Side-chain changes in a minibinder against a toluene-4-monooxygenase subunit

The target was a bacterial toluene-4-monooxygenase system B family protein.

Target sequence: MPINALFIGDIVTQLVFVLDTDTIAEVAGKIAEHAVGIRVARRDAPMVVYFNGEPLPMSETVAGAGIQPLQCLTVRYAE

Starting binder sequence: GMNVIITLPGDPGIKVSVPVPVDDDEDTAVAIRRAIRKAVREVKKKMKGKSRKKDKRFIKEIEEFAEEEQ

Co-folded model of the target and the binder:
């Protein structure tokens, strides 16, 4: 499914295709891979994924979080 | 701007990032669908005709999304 994504600090949004069985950690990694070290400075810190203003557990799945096609995720470094 | 991102679930080393062109004369939905089709073509090139069943299914779903009509 397609997801609209923004890594906080980036100026380019992403339309990223994921599986409903992907974990939030895996999704975050895909988003970061195309922002961090390119337009966003790399940091030695954990990431957090937000959906509808709420942080998602990294072990949750796309389906388990109730994420639907074209909905929005943001990713940021926790610190 | 916006980039289209595809990473193969069966081979995550195969991944693409394709920008959606900025063109004041073109509908945004049309530009996004075109970028998706380009991203699929680039992924298929990297696959070199080799594919797993789950990757074929994943690519098919992306193609179907790009072909949706109003």
């Amino acid at each position: 499914m397609p997801i609209n994504a923004l890594f906080i600090g980036d100026i380019v949004t992403q339309l990223v295709f994921v599986l409903d069985t992907d974990t939030i950690a895996e999704v975050a990694g895909k988003i970061a891979e195309h922002a961090v070290g390119i337009r966003v400075a790399r940091r030695d810190a954990p990431m957090v994924v937000y959906f509808n203003g709420e942080p998602l557990p990294m072990s949750e799945t796309v389906a388990g979080a109730g994420i639907q096609p074209l909905q929005c995720l943001t990713v940021r470094y926790a610190e | 701007g916006m980039n289209v991102i595809i990473t193969l679930p069966g081979d995550p080393g195969i991944k693409v990032s394709v920008p959606v062109p900025v063109d004041d004369d073109e509908d945004t939905a049309v530009a996004i669908r075109r970028a998706i089709r380009k991203a699929v073509r680039e992924v298929k090139k990297k696959m070199k005709g080799k594919s797993r069943k789950k990757d074929k299914r994943f690519i098919k779903e992306i193609e179907e999304f790009a072909e949706e009509e109003q």

All structures and binding effects described here were predicted by computation, and none was measured.

1. The first trial changed the binder's asparagine 3 to glutamine, serine 17 to asparagine, phenylalanine 58 to methionine and phenylalanine 65 to tyrosine. Asn3 had made backbone hydrogen bonds with target Thr13 and Leu15, and both phenylalanines had rested on target Phe17 and nearby nonpolar residues. The result was much poorer predicted binding. The backbone bonds survived, but Met58 lost target Leu19 and Tyr65 kept only target Pro2, suggesting that a hydrophobic patch was less well covered.

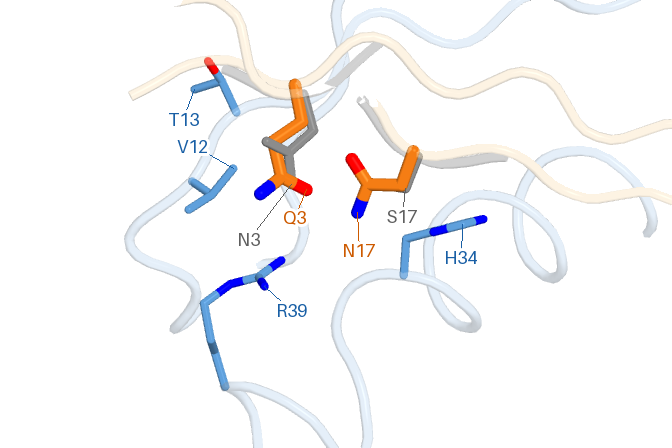
Asparagine 3 to glutamine and serine 17 to asparagine, with old side chains gray, new ones orange, and target Val12, Thr13, His34 and Arg39 blue. The close-ups each come from a single predicted structure, whose polar contacts are dashed; the text counts only contacts that most of the models share.

2. The starting design, still the incumbent, next received proline 12 to serine, serine 51 to alanine and glutamate 61 to methionine, all at sites without steady target contact. This variant's modelled hold on the target was far weaker. Met61 grazed target Met1, and binder Phe58 lost target Val18, shifts too small to explain the decline.

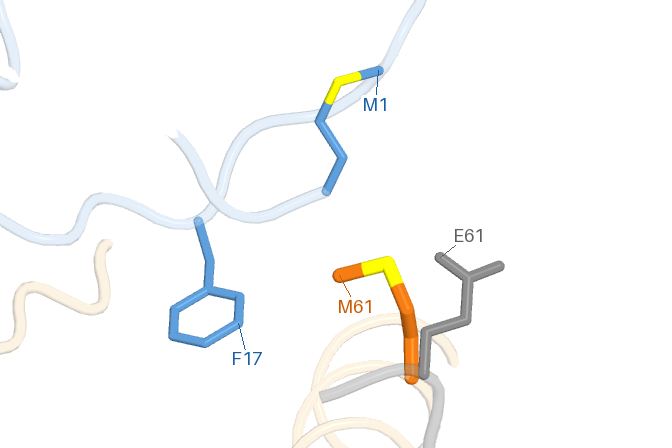
Glutamate 61 to methionine, with target Met1 and Phe17.

3. This trial combined asparagine 3 to histidine, valine 16 to threonine and phenylalanine 65 to methionine. Asn3 had lain against target Val12, Val16 had brushed target His34, and Phe65 had touched target Pro2, Phe17 and Leu70. The changes weakened predicted binding. His3 and Thr16 kept the old contacts, but Met65 missed target Leu70 and binder Phe58 lost target Val18. A flexible chain may cover this surface less well than a ring.

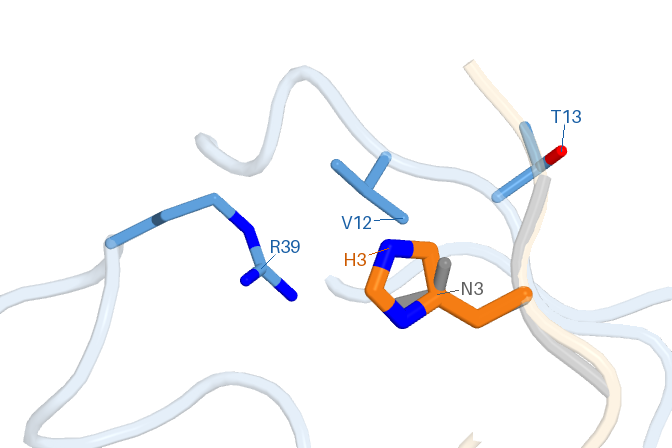
Asparagine 3 to histidine, with target Val12, Thr13 and Arg39.

4. Proline 9 to alanine accompanied phenylalanine 58 to tyrosine and phenylalanine 65 to tyrosine. Pro9 and Phe58 had both leaned on target Leu19, and Phe65 had reached target Leu70. Against the incumbent, the prediction was far worse. Tyr58 added hydrogen bonds to the backbone of target Phe17 and Val18, but Ala9 lost Leu19 and Tyr65 lost Leu70. The new bonds perhaps failed to repay the lost packing and the cost of taking hydroxyls out of water.

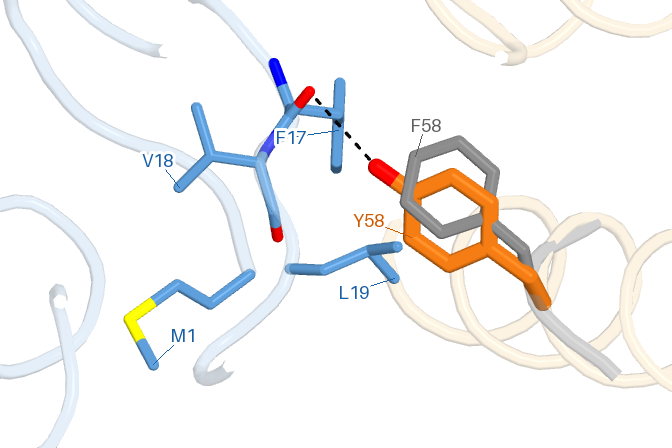
Phenylalanine 58 to tyrosine, with target Phe17, Val18 and Leu19.

5. The changes were lysine 15 to serine, valine 16 to threonine and glutamate 69 to glutamine. Lys15, on the binder's second strand, had formed a salt bridge with target Glu33, while Val16 had grazed target His34 and Glu69 had no steady contact. With these in place, the binder was predicted to outbind the incumbent, and all three were carried forward. Ser15 hydrogen-bonded to target His34, and binder Ser17 settled against the same residue. Short polar side chains may suit this helix better than a mobile lysine, although no change was tested alone.

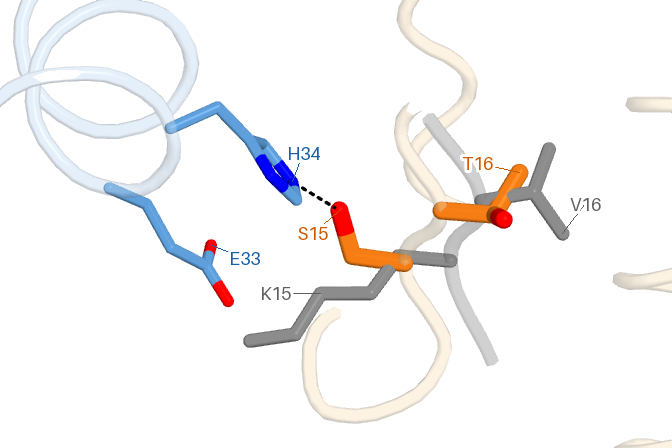
Lysine 15 to serine and valine 16 to threonine, with target Glu33 and His34.

6. The new incumbent received methionine 2 to valine, valine 4 to isoleucine and phenylalanine 65 to isoleucine. Met2 had packed against target Leu15, Val4 against target Leu15 and Phe17, and Phe65 against target Pro2 and Phe17. Computed affinity fell. Ile4 preserved its contacts, whereas Val2 and Ile65 only skimmed the target, probably because these branched side chains lacked the reach.

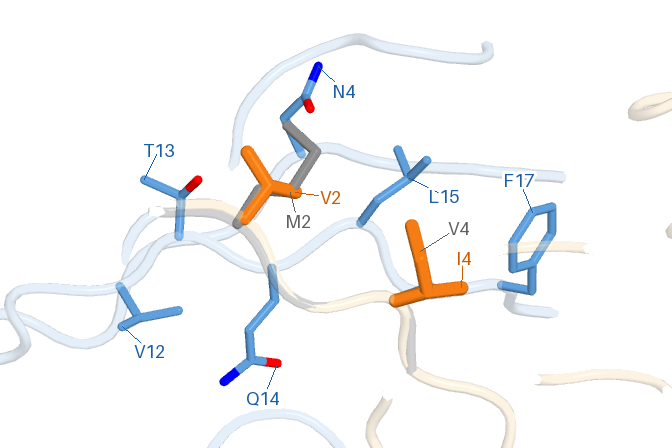
Methionine 2 to valine and valine 4 to isoleucine, with target Leu15 and Phe17.

7. This trial made glycine 1 to tyrosine, methionine 2 to glutamate, serine 15 to tyrosine and isoleucine 62 to phenylalanine. The old residues had engaged target Thr13, Leu15, His34 and Phe17, respectively. The outcome was much poorer predicted binding, and the binder could not be placed reliably. A charge beside target Leu15 and crowding by the new rings were both possible causes.

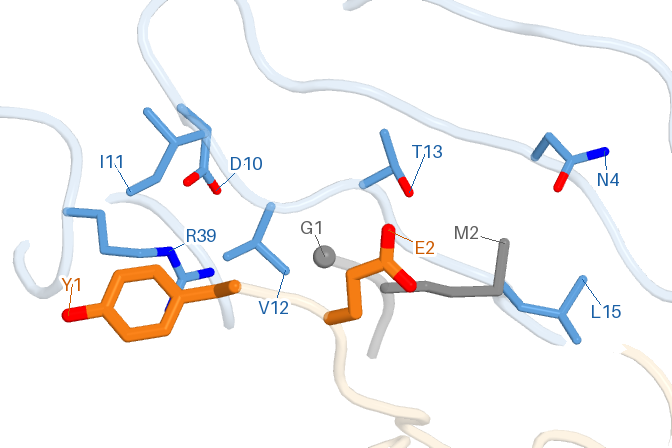
Glycine 1 to tyrosine and methionine 2 to glutamate, overlaid on the earlier pose, with target Val12, Thr13 and Leu15.

8. Methionine 2 to serine, valine 4 to threonine, isoleucine 36 to asparagine and isoleucine 62 to valine altered the residues covering target Leu15 and Phe17. The variant's predicted grip was far weaker, and its position was uncertain. Smaller or more polar side chains presumably removed hydrophobic burial and may also have loosened the binder's core.

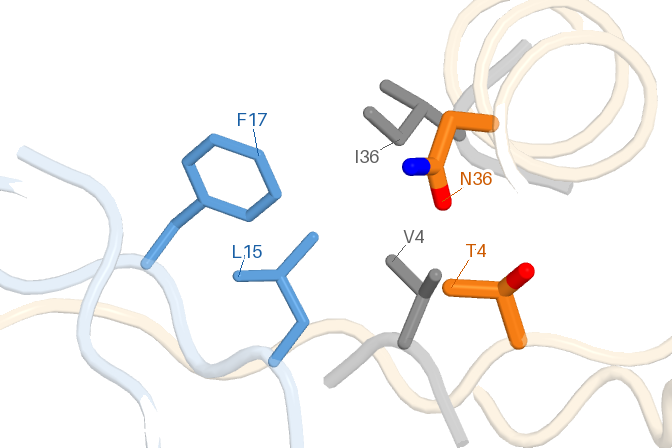
Valine 4 to threonine and isoleucine 36 to asparagine, overlaid on the earlier pose, with target Leu15 and Phe17.

9. Isoleucine 5 to valine and isoleucine 6 to valine were joined by phenylalanine 65 to methionine. Ile5 had sat against target Gln14, Val16 and His34, Ile6 had brushed target Phe17, and Phe65 had lain on target Pro2 and Phe17. Together they weakened modelled binding. Each replacement kept its partners, but binder Met2 lost target Leu15, so the smaller side chains may have packed less snugly.

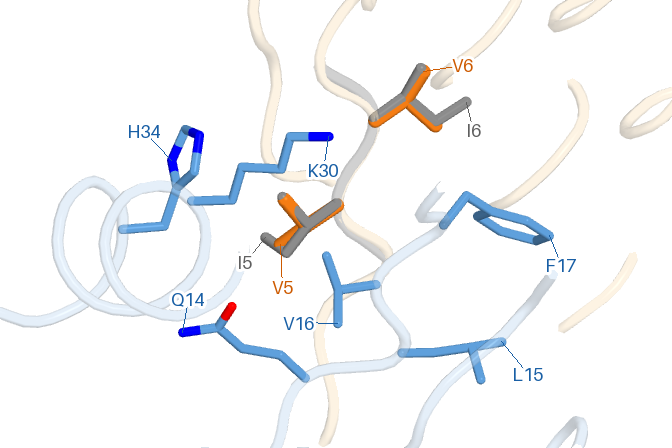
Isoleucine 5 to valine and isoleucine 6 to valine, with target Gln14, Val16, Phe17 and His34.

10. Serine 15 to lysine, threonine 16 to valine and serine 17 to alanine changed the stretch facing target His34, which Ser15 had hydrogen-bonded and Ser17 had packed against. The prediction was far worse than for the incumbent. Lys15 restored the salt bridge with target Glu33, but the hydrogen bond disappeared, Ala17 hardly reached His34, and binder Pro9 lost target Leu19. The salt bridge apparently did not compensate.

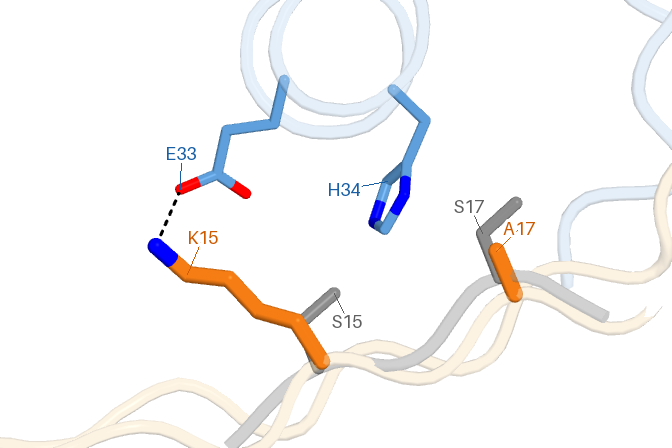
Serine 15 to lysine and serine 17 to alanine, with target Glu33 and His34.

11. Serine 15 to lysine and serine 17 to proline, both at contacts with target His34, came with aspartate 24 to glutamate and aspartate 27 to serine, in a loop without steady contact. The binder was expected to fall far short of the incumbent. Lys15 again traded His34 for target Glu33. Pro17 still touched His34, but proline lacks a backbone amide hydrogen and may have disturbed the strand.

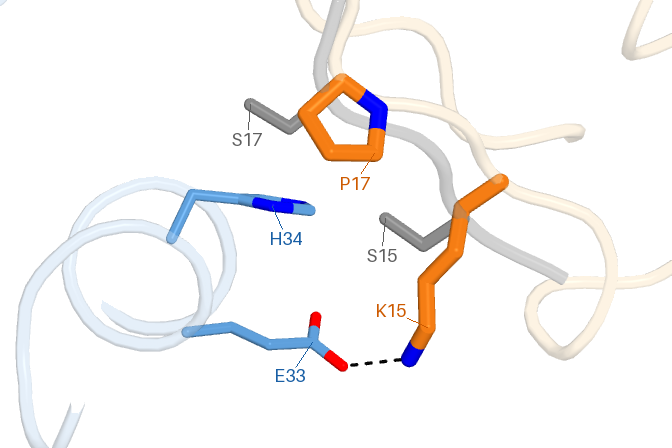
Serine 15 to lysine and serine 17 to proline, with target Glu33 and His34.

12. The changes were glycine 1 to methionine, methionine 2 to glutamine and isoleucine 62 to phenylalanine, at contacts with target Thr13, Leu15 and Phe17, respectively. Predicted affinity fell sharply, and no dependable binding arrangement emerged. As in trial 7, a polar residue beside target Leu15 coincided with added bulk at positions 1 and 62, so their effects could not be separated.

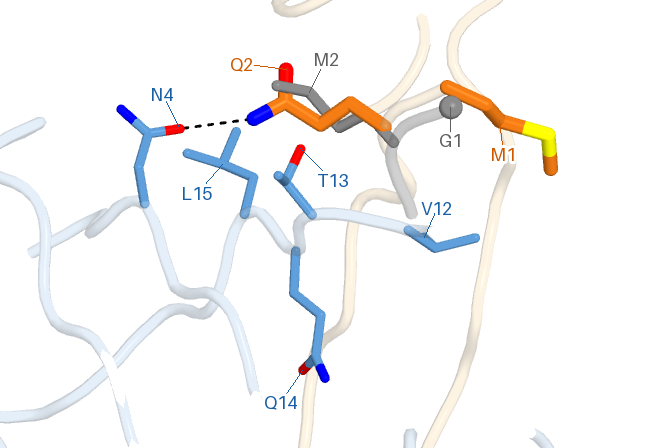
Methionine 2 to glutamine and glycine 1 to methionine, with target Val12, Thr13 and Leu15.

13. This trial introduced glycine 1 to serine, isoleucine 36 to valine, lysine 45 to arginine and glutamate 68 to alanine. Gly1 had hydrogen-bonded to target Thr13 through its backbone, Ile36 had touched target Phe17, and the others had no steady contact. The result was improved predicted binding, and all four changes passed into the incumbent. Ser1 and Val36 kept the same partners, while Arg45 and Ala68 gained none. These contacts did not explain the gain, though alanine may have steadied its helix.

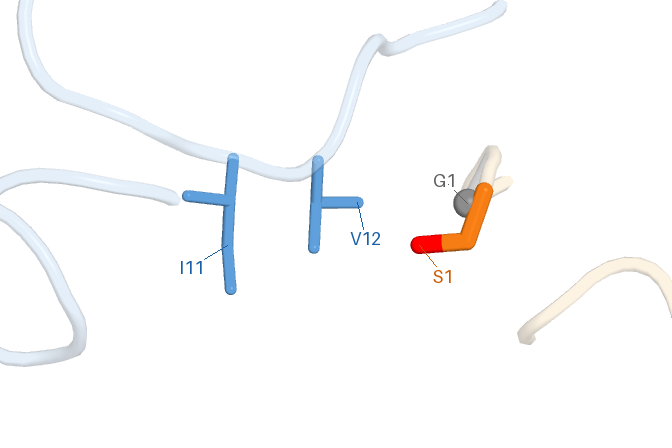
Glycine 1 to serine, with target Ile11 and Val12.

14. Valine 43 to isoleucine, glutamate 61 to methionine and glutamate 67 to alanine altered helical positions with no lasting target contact. The variant's computed hold was weaker. Met61 only grazed target Met1, as in trial 2, and the contacts offered no clear cause.

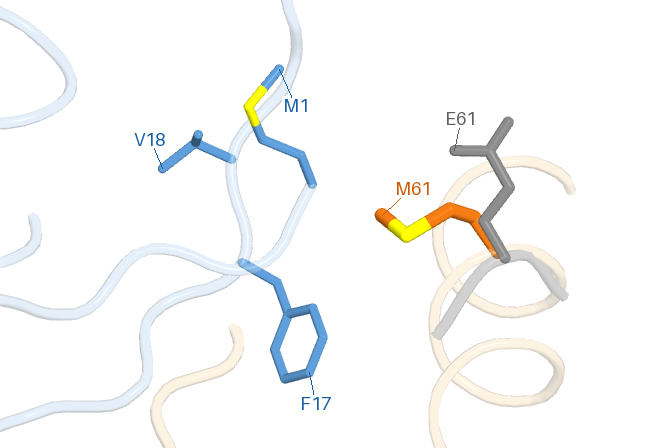
Glutamate 61 to methionine, with target Met1, Phe17 and Val18.

15. Serine 1 to proline, asparagine 3 to proline, isoleucine 5 to leucine and phenylalanine 58 to alanine were made together. The first three sites had supplied the backbone bonds to target Thr13, Leu15 and Phe17, and Phe58 had covered target Phe17, Val18 and Leu19. The changes greatly weakened predicted binding and left the complex uncertain. Proline probably interrupted the strand pairing, while alanine could not replace a ring's surface.

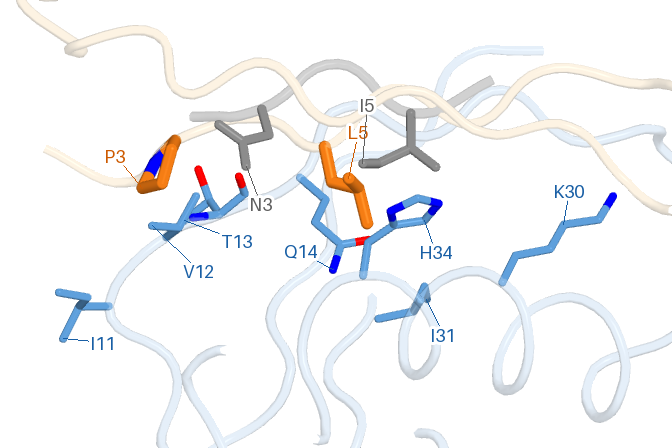
Isoleucine 5 to leucine and asparagine 3 to proline, overlaid on the earlier pose, with target Val12, Thr13, Gln14 and His34.

16. This trial combined serine 1 to alanine, methionine 2 to leucine, isoleucine 5 to leucine and phenylalanine 58 to histidine. The old residues had touched target Thr13, Leu15, Val16 and Phe17, among others. Relative to the incumbent, the prediction was far worse, again without a reliable placement. Leucine favors strands less than isoleucine does, and histidine is more polar than phenylalanine, so either might have contributed.

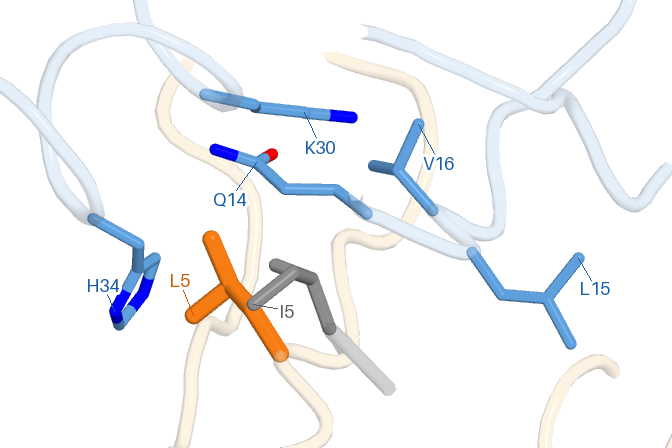
Isoleucine 5 to leucine, overlaid on the earlier pose, with target Gln14, Val16 and His34.

17. Serine 1 to glycine and serine 15 to lysine accompanied serine 51 to alanine and arginine 52 to threonine. Ser1 had bonded to target Thr13 and Ser15 to target His34, while the other two had no steady contact. So altered, the binder was predicted to underperform the incumbent. Gly1 kept its bonds and Lys15 paired with target Glu33, but positions 15 and 17 both lost His34, a plausible source of the decline.

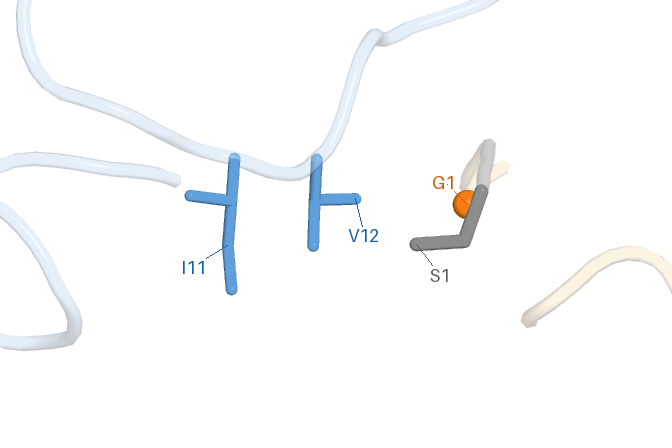
Serine 1 to glycine, with target Ile11 and Val12.

18. The changes were serine 1 to alanine, asparagine 3 to serine, isoleucine 5 to valine and phenylalanine 65 to tyrosine. The first three sites had paired with the target strand, and Phe65 had touched target Pro2, Leu15, Phe17 and Leu70. Modelled affinity dropped. The backbone bonds persisted, but Ser3 lost target Val12, Tyr65 lost target Leu15 and Leu70, and binder Met2 also left Leu15. Strand pairing apparently needed the surrounding packing as well.

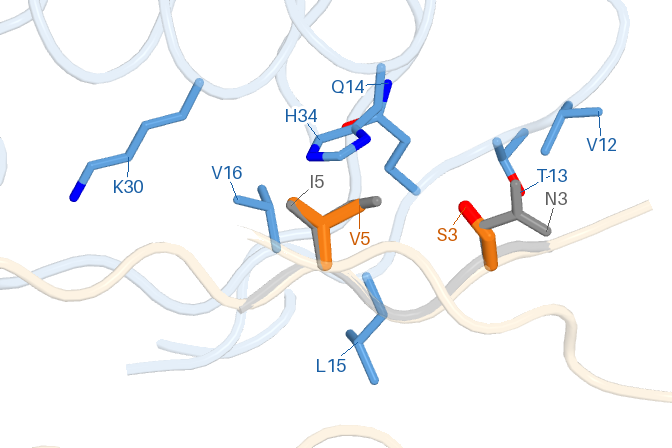
Isoleucine 5 to valine and asparagine 3 to serine, with target Val12, Gln14, Val16 and His34.

19. Valine 30 to leucine, lysine 48 to glycine and lysine 54 to glutamate altered residues without steady target contact. Predicted binding was essentially unaffected, and the incumbent was retained. The replacements also stayed clear of the target, which probably explained their tolerance.

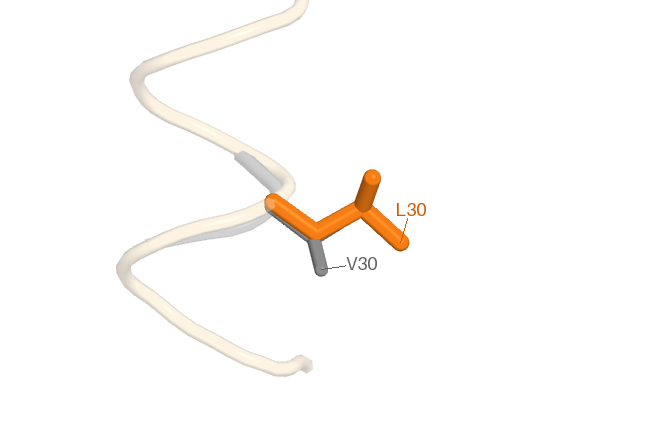
Valine 30 to leucine, with no target residue near enough to be drawn.

The best design overall came from trial 13 and included the changes of trial 5. It was predicted to bind far better than the start, with a confidently modelled interface.

Final binder sequence: SMNVIITLPGDPGISTSVPVPVDDDEDTAVAIRRAVRKAVREVKRKMKGKSRKKDKRFIKEIEEFAEAQQ

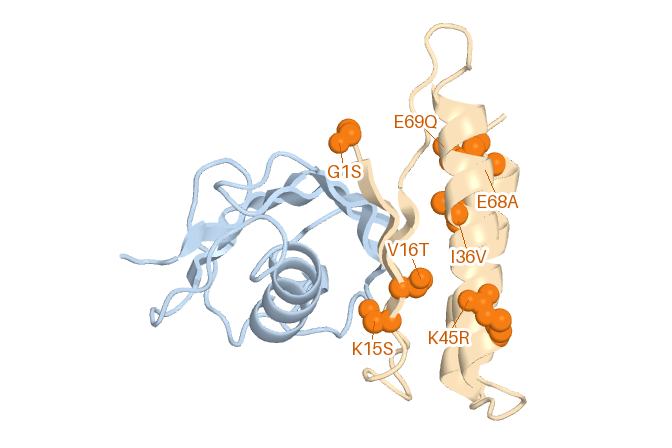
The final complex, with the target pale blue, the binder pale orange and side chains differing from the start as orange spheres.

The predictions favored a binder whose positions 1, 3 and 5 paired through the backbone with target Thr13, Leu15 and Phe17, with Asn3 against target Val12 and Ile5 against target Gln14, Val16 and His34. They also favored nonpolar cover for target Leu15, Phe17 and their neighbors, supplied by binder Met2, Val4, Pro9, Val36, Ile62 and the rings of Phe58 and Phe65. At the target helix, they preferred small polar residues, binder Ser15 and Ser17 against target His34, to a lysine reaching for target Glu33.

Predicted binding declined in every variant that replaced binder Met2, Ile5, Phe58 or Phe65, restored Lys15, or put proline into a strand, so these appeared to be the changes to avoid. Because changes always came in groups, those preferences remained inferences about individual positions.